# Reading a nanobody interface on a SUF system protein

The surface this nanobody covers combines an exposed β-strand, the face of a neighbouring helix and a few nearby loops. It belongs to the target, a FeS assembly SUF system protein from Bacteroidota.

Target sequence: METDEDALAEVVIDKIKLVYDPEIPLNVYDLGLIYRVDINNYDVAITMTLTNPACPSGSEIAGAVKRVIEDIPGVRSTTVRVTFDPPYSPEMMSDAARLELGLL

Starting nanobody: QVQLVESGGGLVQAGGSLRLSCAASGSIFSDSDFGWYRQAPGKQRELVAAITEDGSTDYADSVKGRFTISRDNAKNTVYLQMNSLKPGDTAVYYCNLEEKGPHYTLVYWGQGTQVTVSS

Here is the predicted structure of the unmutated complex.
């Protein structure tokens, strides 16, 4: 019970890592697309961006993030908001992601 | 996981005082920023007071001079001293905690405590 709630933030991050960008072969977490994670008991809200504001797959990516978090046992609600303020920059990628893409 | 528990709410007559507490568990309290927010029925949640890790404070104009936010890092607790209460201060009061993650901000919210100010 408390252990599950104590681990919720970690499980949320692990689930987000399962969602991949259709144009860049990396998950949305390693790309640095997640700006904010709000944990309100078992209500989760995600604020994220996309690598390209004109990306036709943007709603599909946000939907996938919502779905993987909703599937966590005990989560009551999940919302995902997409923003471009601040605009995405490759500097937001993790060091592991930049190394994988040859940018280090 | 960080958990926040608010307490100290209740019914008070106008002009009275209440002290709200927000006890935090599970995290690096001294490295975190805290805020008190309130939400009245039918209204959006609004910032009331904020306190940074280094103790800097900020207040909504509607509460300046009446409310004081403080933190006790040894007890992992944030307080909101509310003086000269008005019926317009009636709301559910929430605390939050912000932590910087590697690539994002992680924000935890409490469940809230009701403050009711009767005229």
């Amino acid at each position: 019970m408390e252990t599950d709630e104590d681990a919720l933030a970690e499980v949320v991050i692990d689930k987000i890592k399962l969602v991949y960008d259709p144009e860049i072969p990396l998950n949305v977490y390693d790309l640095g697309l997640i700006y904010r994670v709000d944990i309100n008991n078992y209500d989760v809200a995600i604020t994220m961006t996309l690598t390209n504001p004109a990306c036709p797959s943007g709603s599909e990516i946000a939907g996938a993030v919502k779905r993987v978090i909703e599937d966590i046992p005990g989560v009551r609600s999940t919302t995902v908001r997409v923003t471009f303020d601040p605009p995405y920059s490759p500097e937001m990628m993790s060091d592991a992601a930049r190394l994988e893409l040859g940018l280090l | 996981q960080v958990q926040l528990v608010e307490s100290g709410g209740g019914l008070v007559q106008a002009g009275g005082s209440l002290r709200l507490s927000c006890a935090a568990s599970g995290s690096i309290f001294s490295d975190s920023d805290f805020g008190w927010y309130r939400q009245a029925p039918g209204k959006q949640r609004e910032l009331v007071a904020a306190i940074t890790e280094d103790g800097s404070t900020d207040y909504a104009d509607s509460v300046k001079g009446r409310f004081t936010i403080s933190r006790d890092n040894a007890k992992n607790t944030v307080y909101l001293q509310m003086n000269s209460l008005k019926p317009g201060d009636t709301a559910v009061y929430y605390c939050n905690l912000e932590e910087k993650g590697p690539h994002y901000t992680l924000v935890y919210w409490g469940q809230g405590t009701q403050v009711t100010v009767s005229s």

Numbering is sequential along each chain rather than following an antibody scheme. All structures and binding effects here are computed, not measured.

At the start, CDR3 supplies most of the contact. Binder T105 and V107, together with framework W109, form backbone hydrogen bonds to the target strand at Y35, V37 and I39. Each candidate is compared with the parent sequence, meaning the best design so far.

## 1. V107M

Put simply, V107M is predicted to make this binder stick to the target less tightly. Methionine keeps valine's backbone bonds to target V37 and I39 and still lies against R36 and D38, but the salt bridge from binder E98 to target R36 disappears. Valine's β-branched shape favors strands, which may explain its advantage over a longer, more flexible side chain. The parent sequence stays.

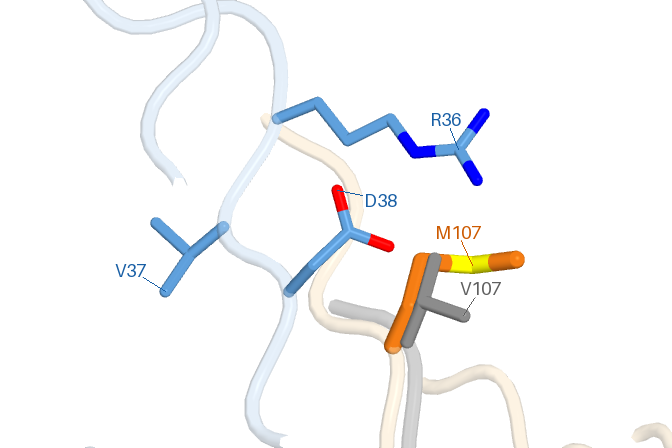
V107M beside target R36, V37 and D38, with the old side chain gray, the new one orange and target residues blue. These views use one predicted model apiece and draw its polar contacts as dashes; the text follows the consensus of the predictions, so the two can differ.

## 2. E98R, Y104P and L106A

This variant's affinity is estimated to be far lower than that of the parent sequence, and it is dropped. It cannot be placed reliably, so we reason from the old CDR3 contacts. Arginine puts a positive charge opposite target R36, proline removes a ring nestled among target I13, Y29, I34, Y35 and V37, and alanine shortens the side chain touching A9 and V37. Any of these could contribute.

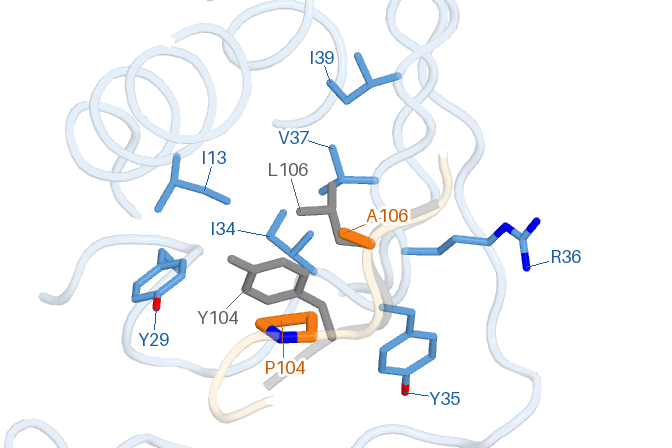
Y104P and L106A overlaid on the parent's pose, near target I13, Y29, I34 and V37.

## 3. P102Y, Y104K and T105V

If these substitutions go ahead, the parent sequence is expected to be much the better binder, so it stays. No dependable pose emerges. Binder P102 only grazes target Y29, and T105 bonds through its backbone, which valine could also do. Placing a charged lysine in the largely nonpolar pocket around binder Y104 is a plausible cause, though it is not tested alone.

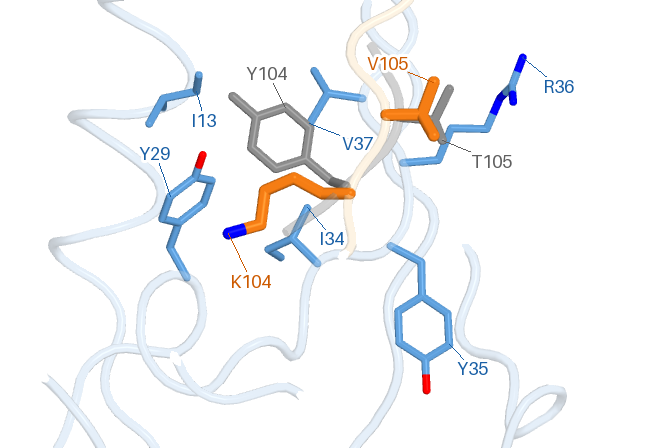
Y104K and T105V with target I13, Y29, I34, Y35 and V37.

## 4. Y104W and Y108D

The Y104W, Y108D form is predicted to grip the target far less tightly and is set aside. Its position on the target is uncertain. Tryptophan may be too large for the pocket that tyrosine occupies, while aspartate offers a charge where binder Y108 lays a ring against target I39. The two effects cannot be separated.

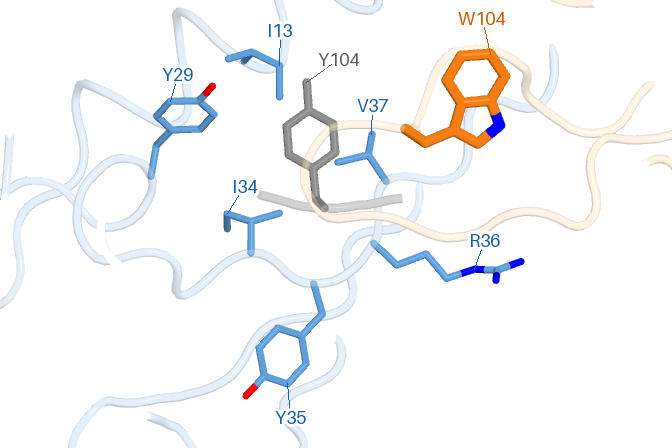
Y104W overlaid on the parent's pose, among target I13, Y29, I34 and V37.

## 5. P102G, L106S and Y108H

If these substitutions are made, the binder is expected to bind much worse, so none is kept. Again the pose is unresolved. Serine and histidine are more polar than the residues that cover target A9, V37 and I39, and glycine loosens a loop that proline restrains. Poorer burial and greater flexibility could both matter.

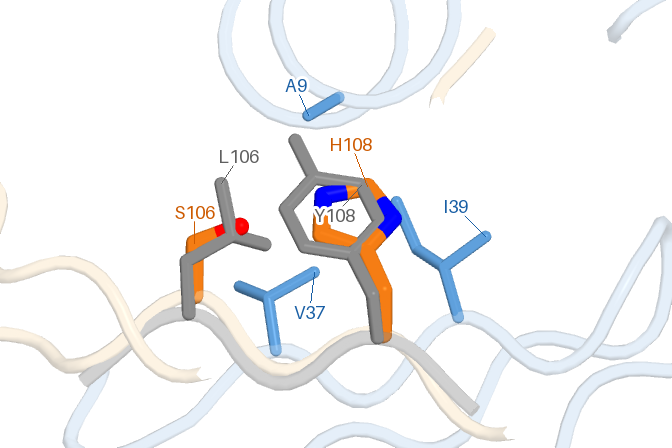
L106S and Y108H facing target A9, V37 and I39.

## 6. S27K and H103Y

S27K with H103Y leaves the nanobody a stronger predicted binder, and this becomes the parent sequence. Position 27 in CDR1 makes no lasting target contact as either serine or lysine. Binder Y103 rests against target S94 as histidine does, while binder Y104 loses touch with target Y35. The contacts do not explain the gain, and neither substitution can claim it alone.

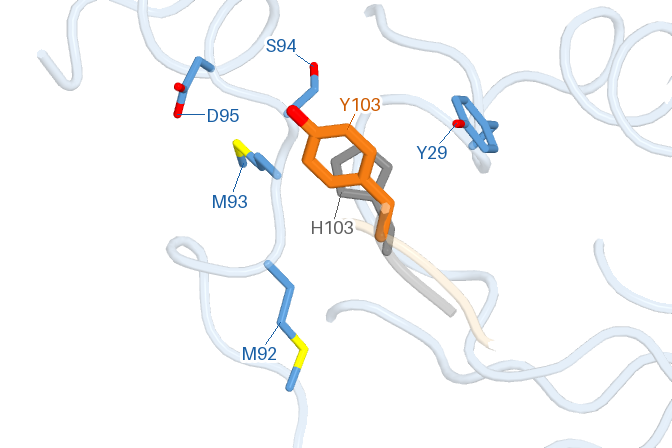
H103Y near target Y29, M93 and S94.

## 7. E98W, L106V and V107K

Put simply, this trio is predicted to make the binder stick far less tightly, and it is discarded. The model finds no trustworthy pose. Binder E98 now only brushes target R36, so there is little direct contact to lose there. Valine shortens the reach toward target A9 and V37, and lysine brings a positive charge beside R36, possibly unsettling the paired strands.

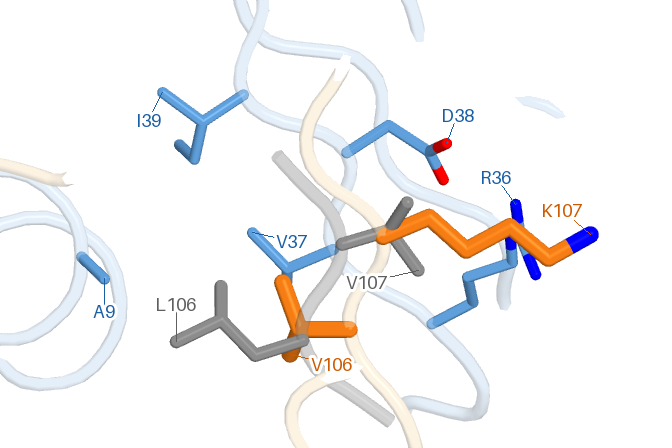
L106V and V107K overlaid on the parent's pose, with target A9 and R36 through I39.

## 8. Y104S

The Y104S variant's affinity is estimated to be lower than that of the parent sequence, which stays. Serine makes a hydrogen bond to target Y29 but gives up the ring's packing against I13, Y29, I34 and V37. This single substitution suggests that one polar bond cannot repay the loss of a filled hydrophobic pocket.

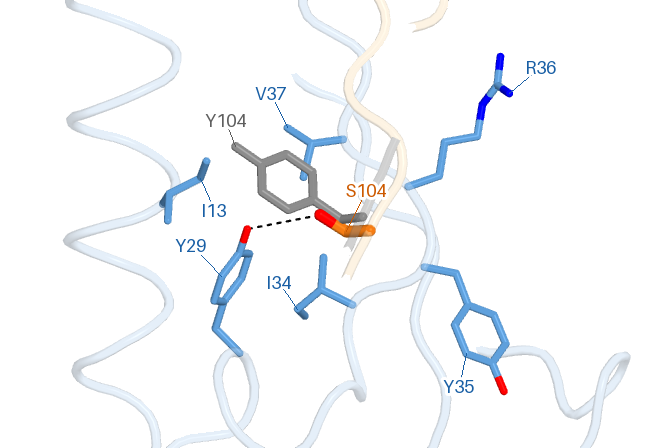
Y104S among target I13, Y29, I34 and V37.

## 9. Y103M

If Y103M goes ahead, the parent sequence is predicted to be outperformed, so methionine is carried forward. It keeps the contact with target S94 and adds one with Y29. A flexible, sulfur-containing side chain can settle against an aromatic ring, and that probably suits this spot.

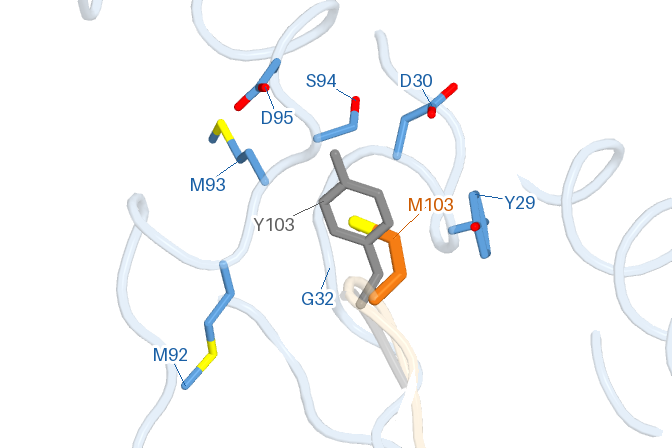
Y103M with target Y29, M92, M93 and S94.

## 10. L106F

The L106F form is predicted to grip the target far less tightly, and leucine stays. Phenylalanine retains the contacts with target A9 and V37 and even reaches I39, so the contacts do not account for the loss. Perhaps the rigid ring fits awkwardly in this version of the loop. Touching more residues does not guarantee a better fit.

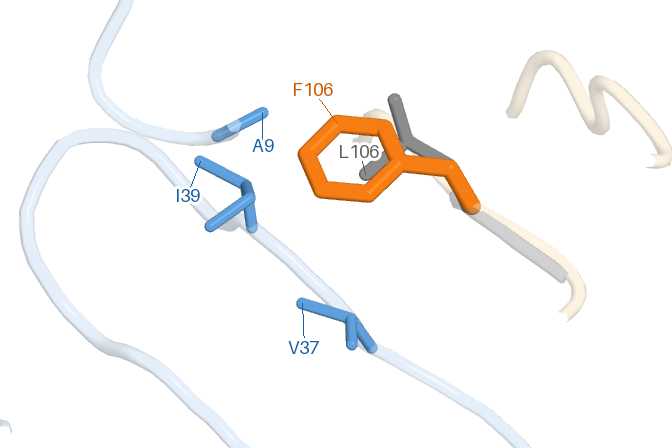
L106F against target A9, V37 and I39.

## 11. T105S

If T105S is made, the binder is expected to bind about equally well, and the parent sequence is retained. Serine preserves the backbone bonds to target Y35 and V37, so threonine's methyl group seems dispensable. The salt bridge from binder E98 to target R36, which comes and goes between models, is lost at no evident cost.

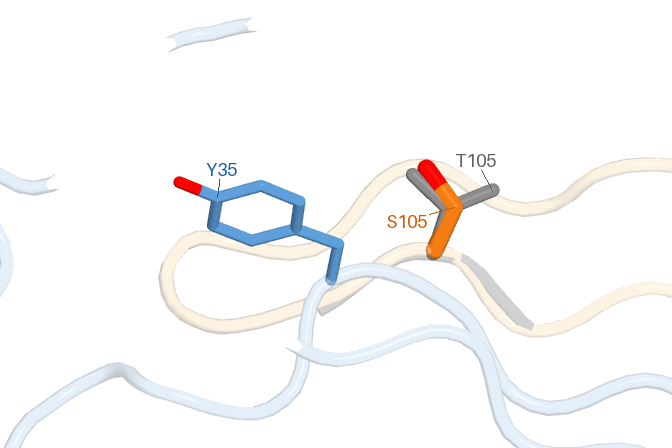
T105S beside target Y35.

## 12. K27S, S30G and M103L

These substitutions leave the nanobody a weaker predicted binder and are not adopted. Binder positions 27 and 30 in CDR1 have no persistent target contact before or after, and leucine touches target Y29 and S94 just as methionine does. The contacts offer no explanation, although side-chain shape or CDR1 flexibility could be involved.

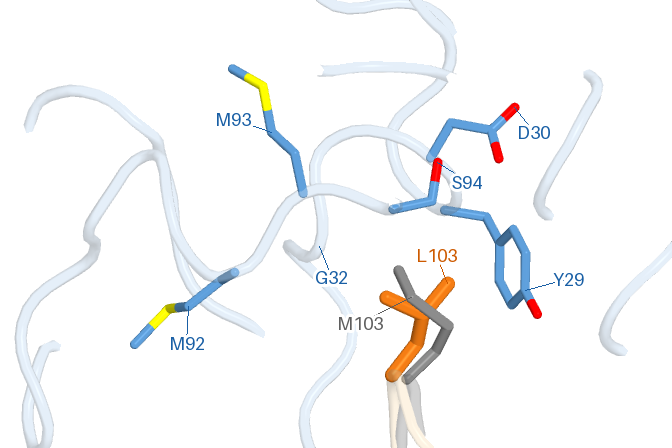
M103L near target Y29, M93 and S94.

## 13. Y104N, V107T and Y108H

Put simply, this combination is predicted to make the binder stick much less tightly, so the parent sequence stands. No reliable pose is available. All three substitutions make CDR3 more polar, and those at 104 and 108 affect rings covering target I13, I34, V37 and I39. Weaker hydrophobic burial is a reasonable inference.

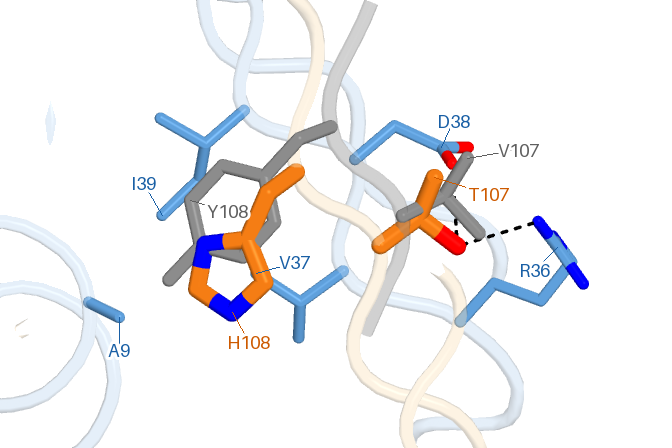
V107T and Y108H along target R36, V37, D38 and I39.

## 14. L106K and Y108E

This variant's affinity is estimated to be far below that of the parent sequence, and it is rejected. The binder adopts a different pose. Its K106 leaves target A9 and V37 for a salt bridge with E5, while its E108 gives up target I39 and only skims N40. The new charge pair apparently cannot replace the nonpolar contacts.

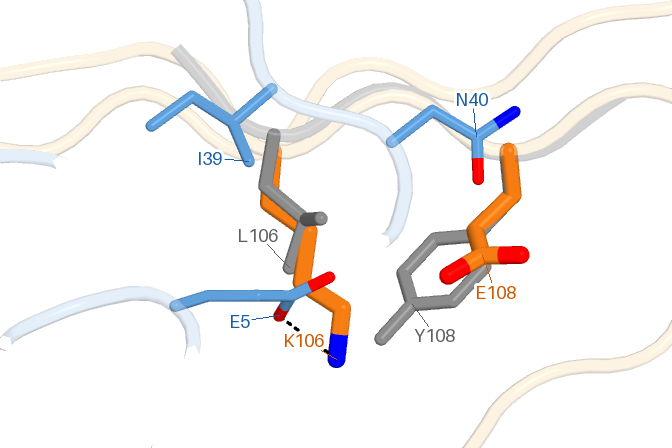
L106K and Y108E near target E5, I39 and N40, with the old binder overlaid on the new pose.

## 15. E99L

If E99L goes ahead, the parent sequence is expected to be roughly matched, and it stays in place. Although position 99 lies in CDR3, neither glutamate nor leucine makes sustained contact with the target. Added hydrophobicity presumably brings little without a surface to cover.

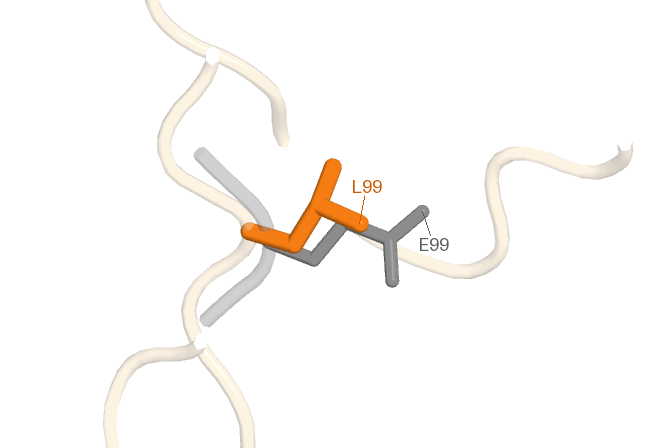
E99L, with no target residue close enough to be drawn.

## 16. Y108A

The Y108A form is predicted to grip the target far less tightly, so tyrosine is kept. Its ring lies against target I39, which alanine scarcely reaches. This isolated substitution shows that a modest-looking contact can matter greatly in the model. The ring may both shield I39 and support the binder's own loop.

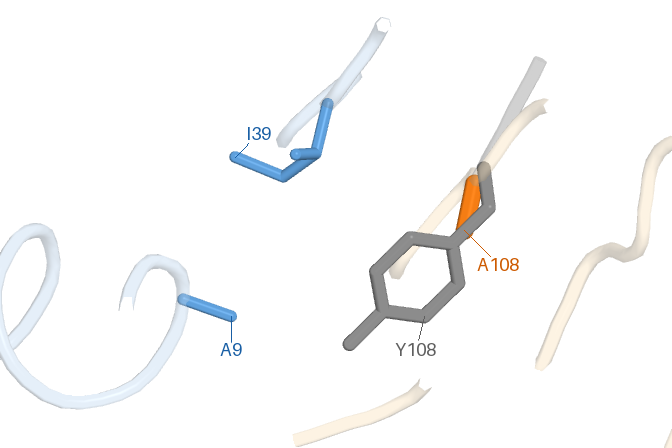
Y108A with target A9 and I39.

## 17. G101L, Y104F and L106F

If these substitutions are made, the binder is expected to bind better, and they define the new parent sequence. Binder L101 meets target A9, where glycine makes no lasting contact. Binder F104 keeps tyrosine's partners and adds target I16 and Y35, perhaps sitting deeper without the hydroxyl. Binder F106 extends beyond target A9 and V37 to L8, V12 and I39.

CDR1 joins in too, with binder K27 touching target A7 and binder F29 touching A7 and A9. Meanwhile, binder E98 loses its salt bridge and V107 its packing against target R36 and D38. Since L106F alone is strongly unfavorable in the predictions, the accompanying changes may let the loop accommodate its ring. No single substitution earns the credit.

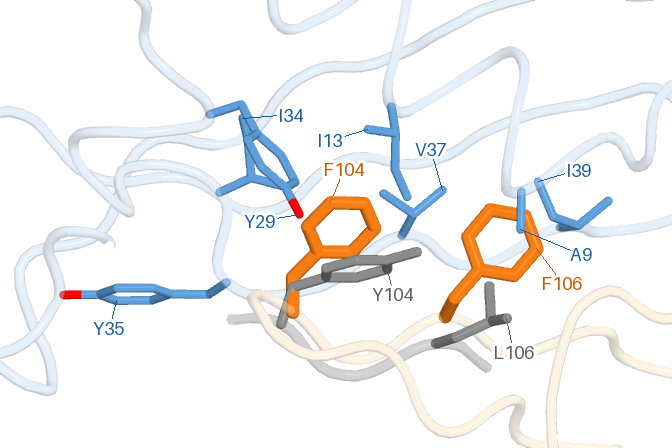
Y104F and L106F among target A9, I13, Y29, I34, V37 and I39.

## 18. L101I

L101I leaves the nanobody about as good a predicted binder, and leucine is retained. Isoleucine trades the contact with target A9 for one with I13, a turn further along the same helix. Either branched hydrophobic residue appears able to use this face.

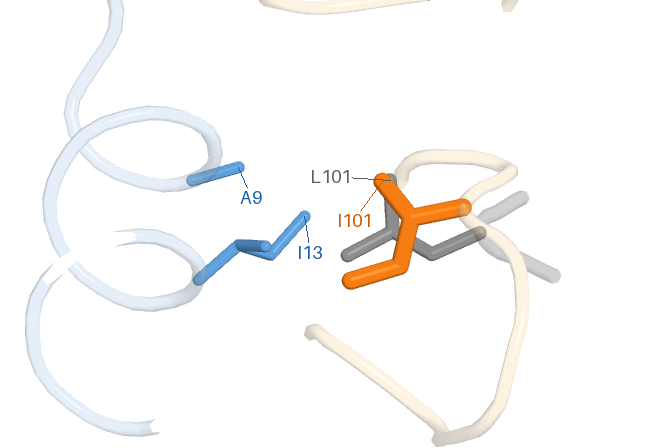
L101I beside target A9 and I13.

## 19. F106M and V107K

Put simply, this pair is predicted to make the binder stick far less tightly, and the parent sequence stays. The variant has no well-defined pose. Methionine removes the ring spanning target L8, A9, V12, V37 and I39, while lysine replaces a strand-favoring valine near the positive target R36. Either could be responsible.

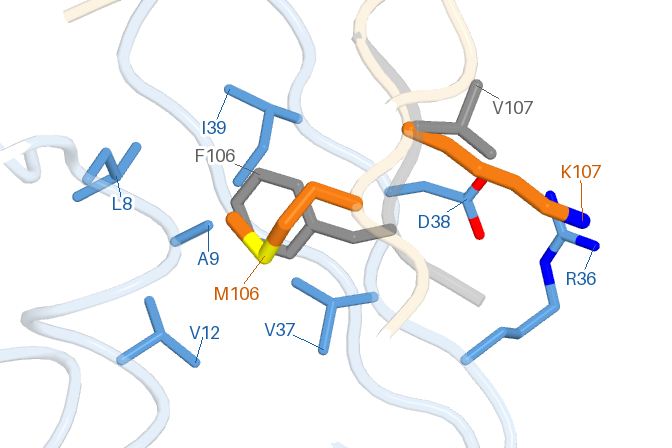
F106M and V107K overlaid on the parent's pose, with target L8, A9, V12 and R36 through I39.

## What this target wants

The best design is candidate 17, which differs from the start by S27K, G101L, H103M, Y104F and L106F. It is predicted to bind far better than the starting nanobody, and its interface is modelled with confidence.

Final sequence: QVQLVESGGGLVQAGGSLRLSCAASGKIFSDSDFGWYRQAPGKQRELVAAITEDGSTDYADSVKGRFTISRDNAKNTVYLQMNSLKPGDTAVYYCNLEEKLPMFTFVYWGQGTQVTVSS

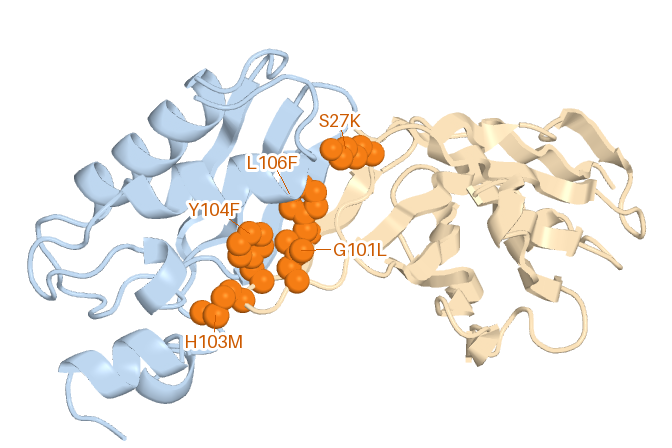
The final complex, with the target pale blue, the binder pale orange and side chains that differ from the start as orange spheres.

The predictions favor a binder that pairs with the target's exposed strand and covers the hydrophobic surface beside it. Binder T105, V107 and W109 supply the backbone bonds to target Y35, V37 and I39. Serine also serves at 105, while valine is preferred to methionine at 107.

Side-chain packing is favored from a six-membered aromatic ring at binder 104, in the pocket around target I13, Y29, I34 and V37, and from tyrosine at 108 over I39. Position 106 suits a hydrophobic residue, with phenylalanine favored only in the company of L101 and F104. At the rim, the models favor leucine or isoleucine at binder 101 against the helix and methionine at 103 between target Y29 and S94. Binder K27 and F29 extend the final contact over the start of that helix.

The predictions argue against shrinking the rings at 104 and 108, and every combination that puts a charge at 104, 106, 107 or 108 fares far worse. The salt bridge to target R36 appears expendable. Above all, they favor nonpolar side chains that fit together, since the same substitution can fare very differently depending on its neighbours.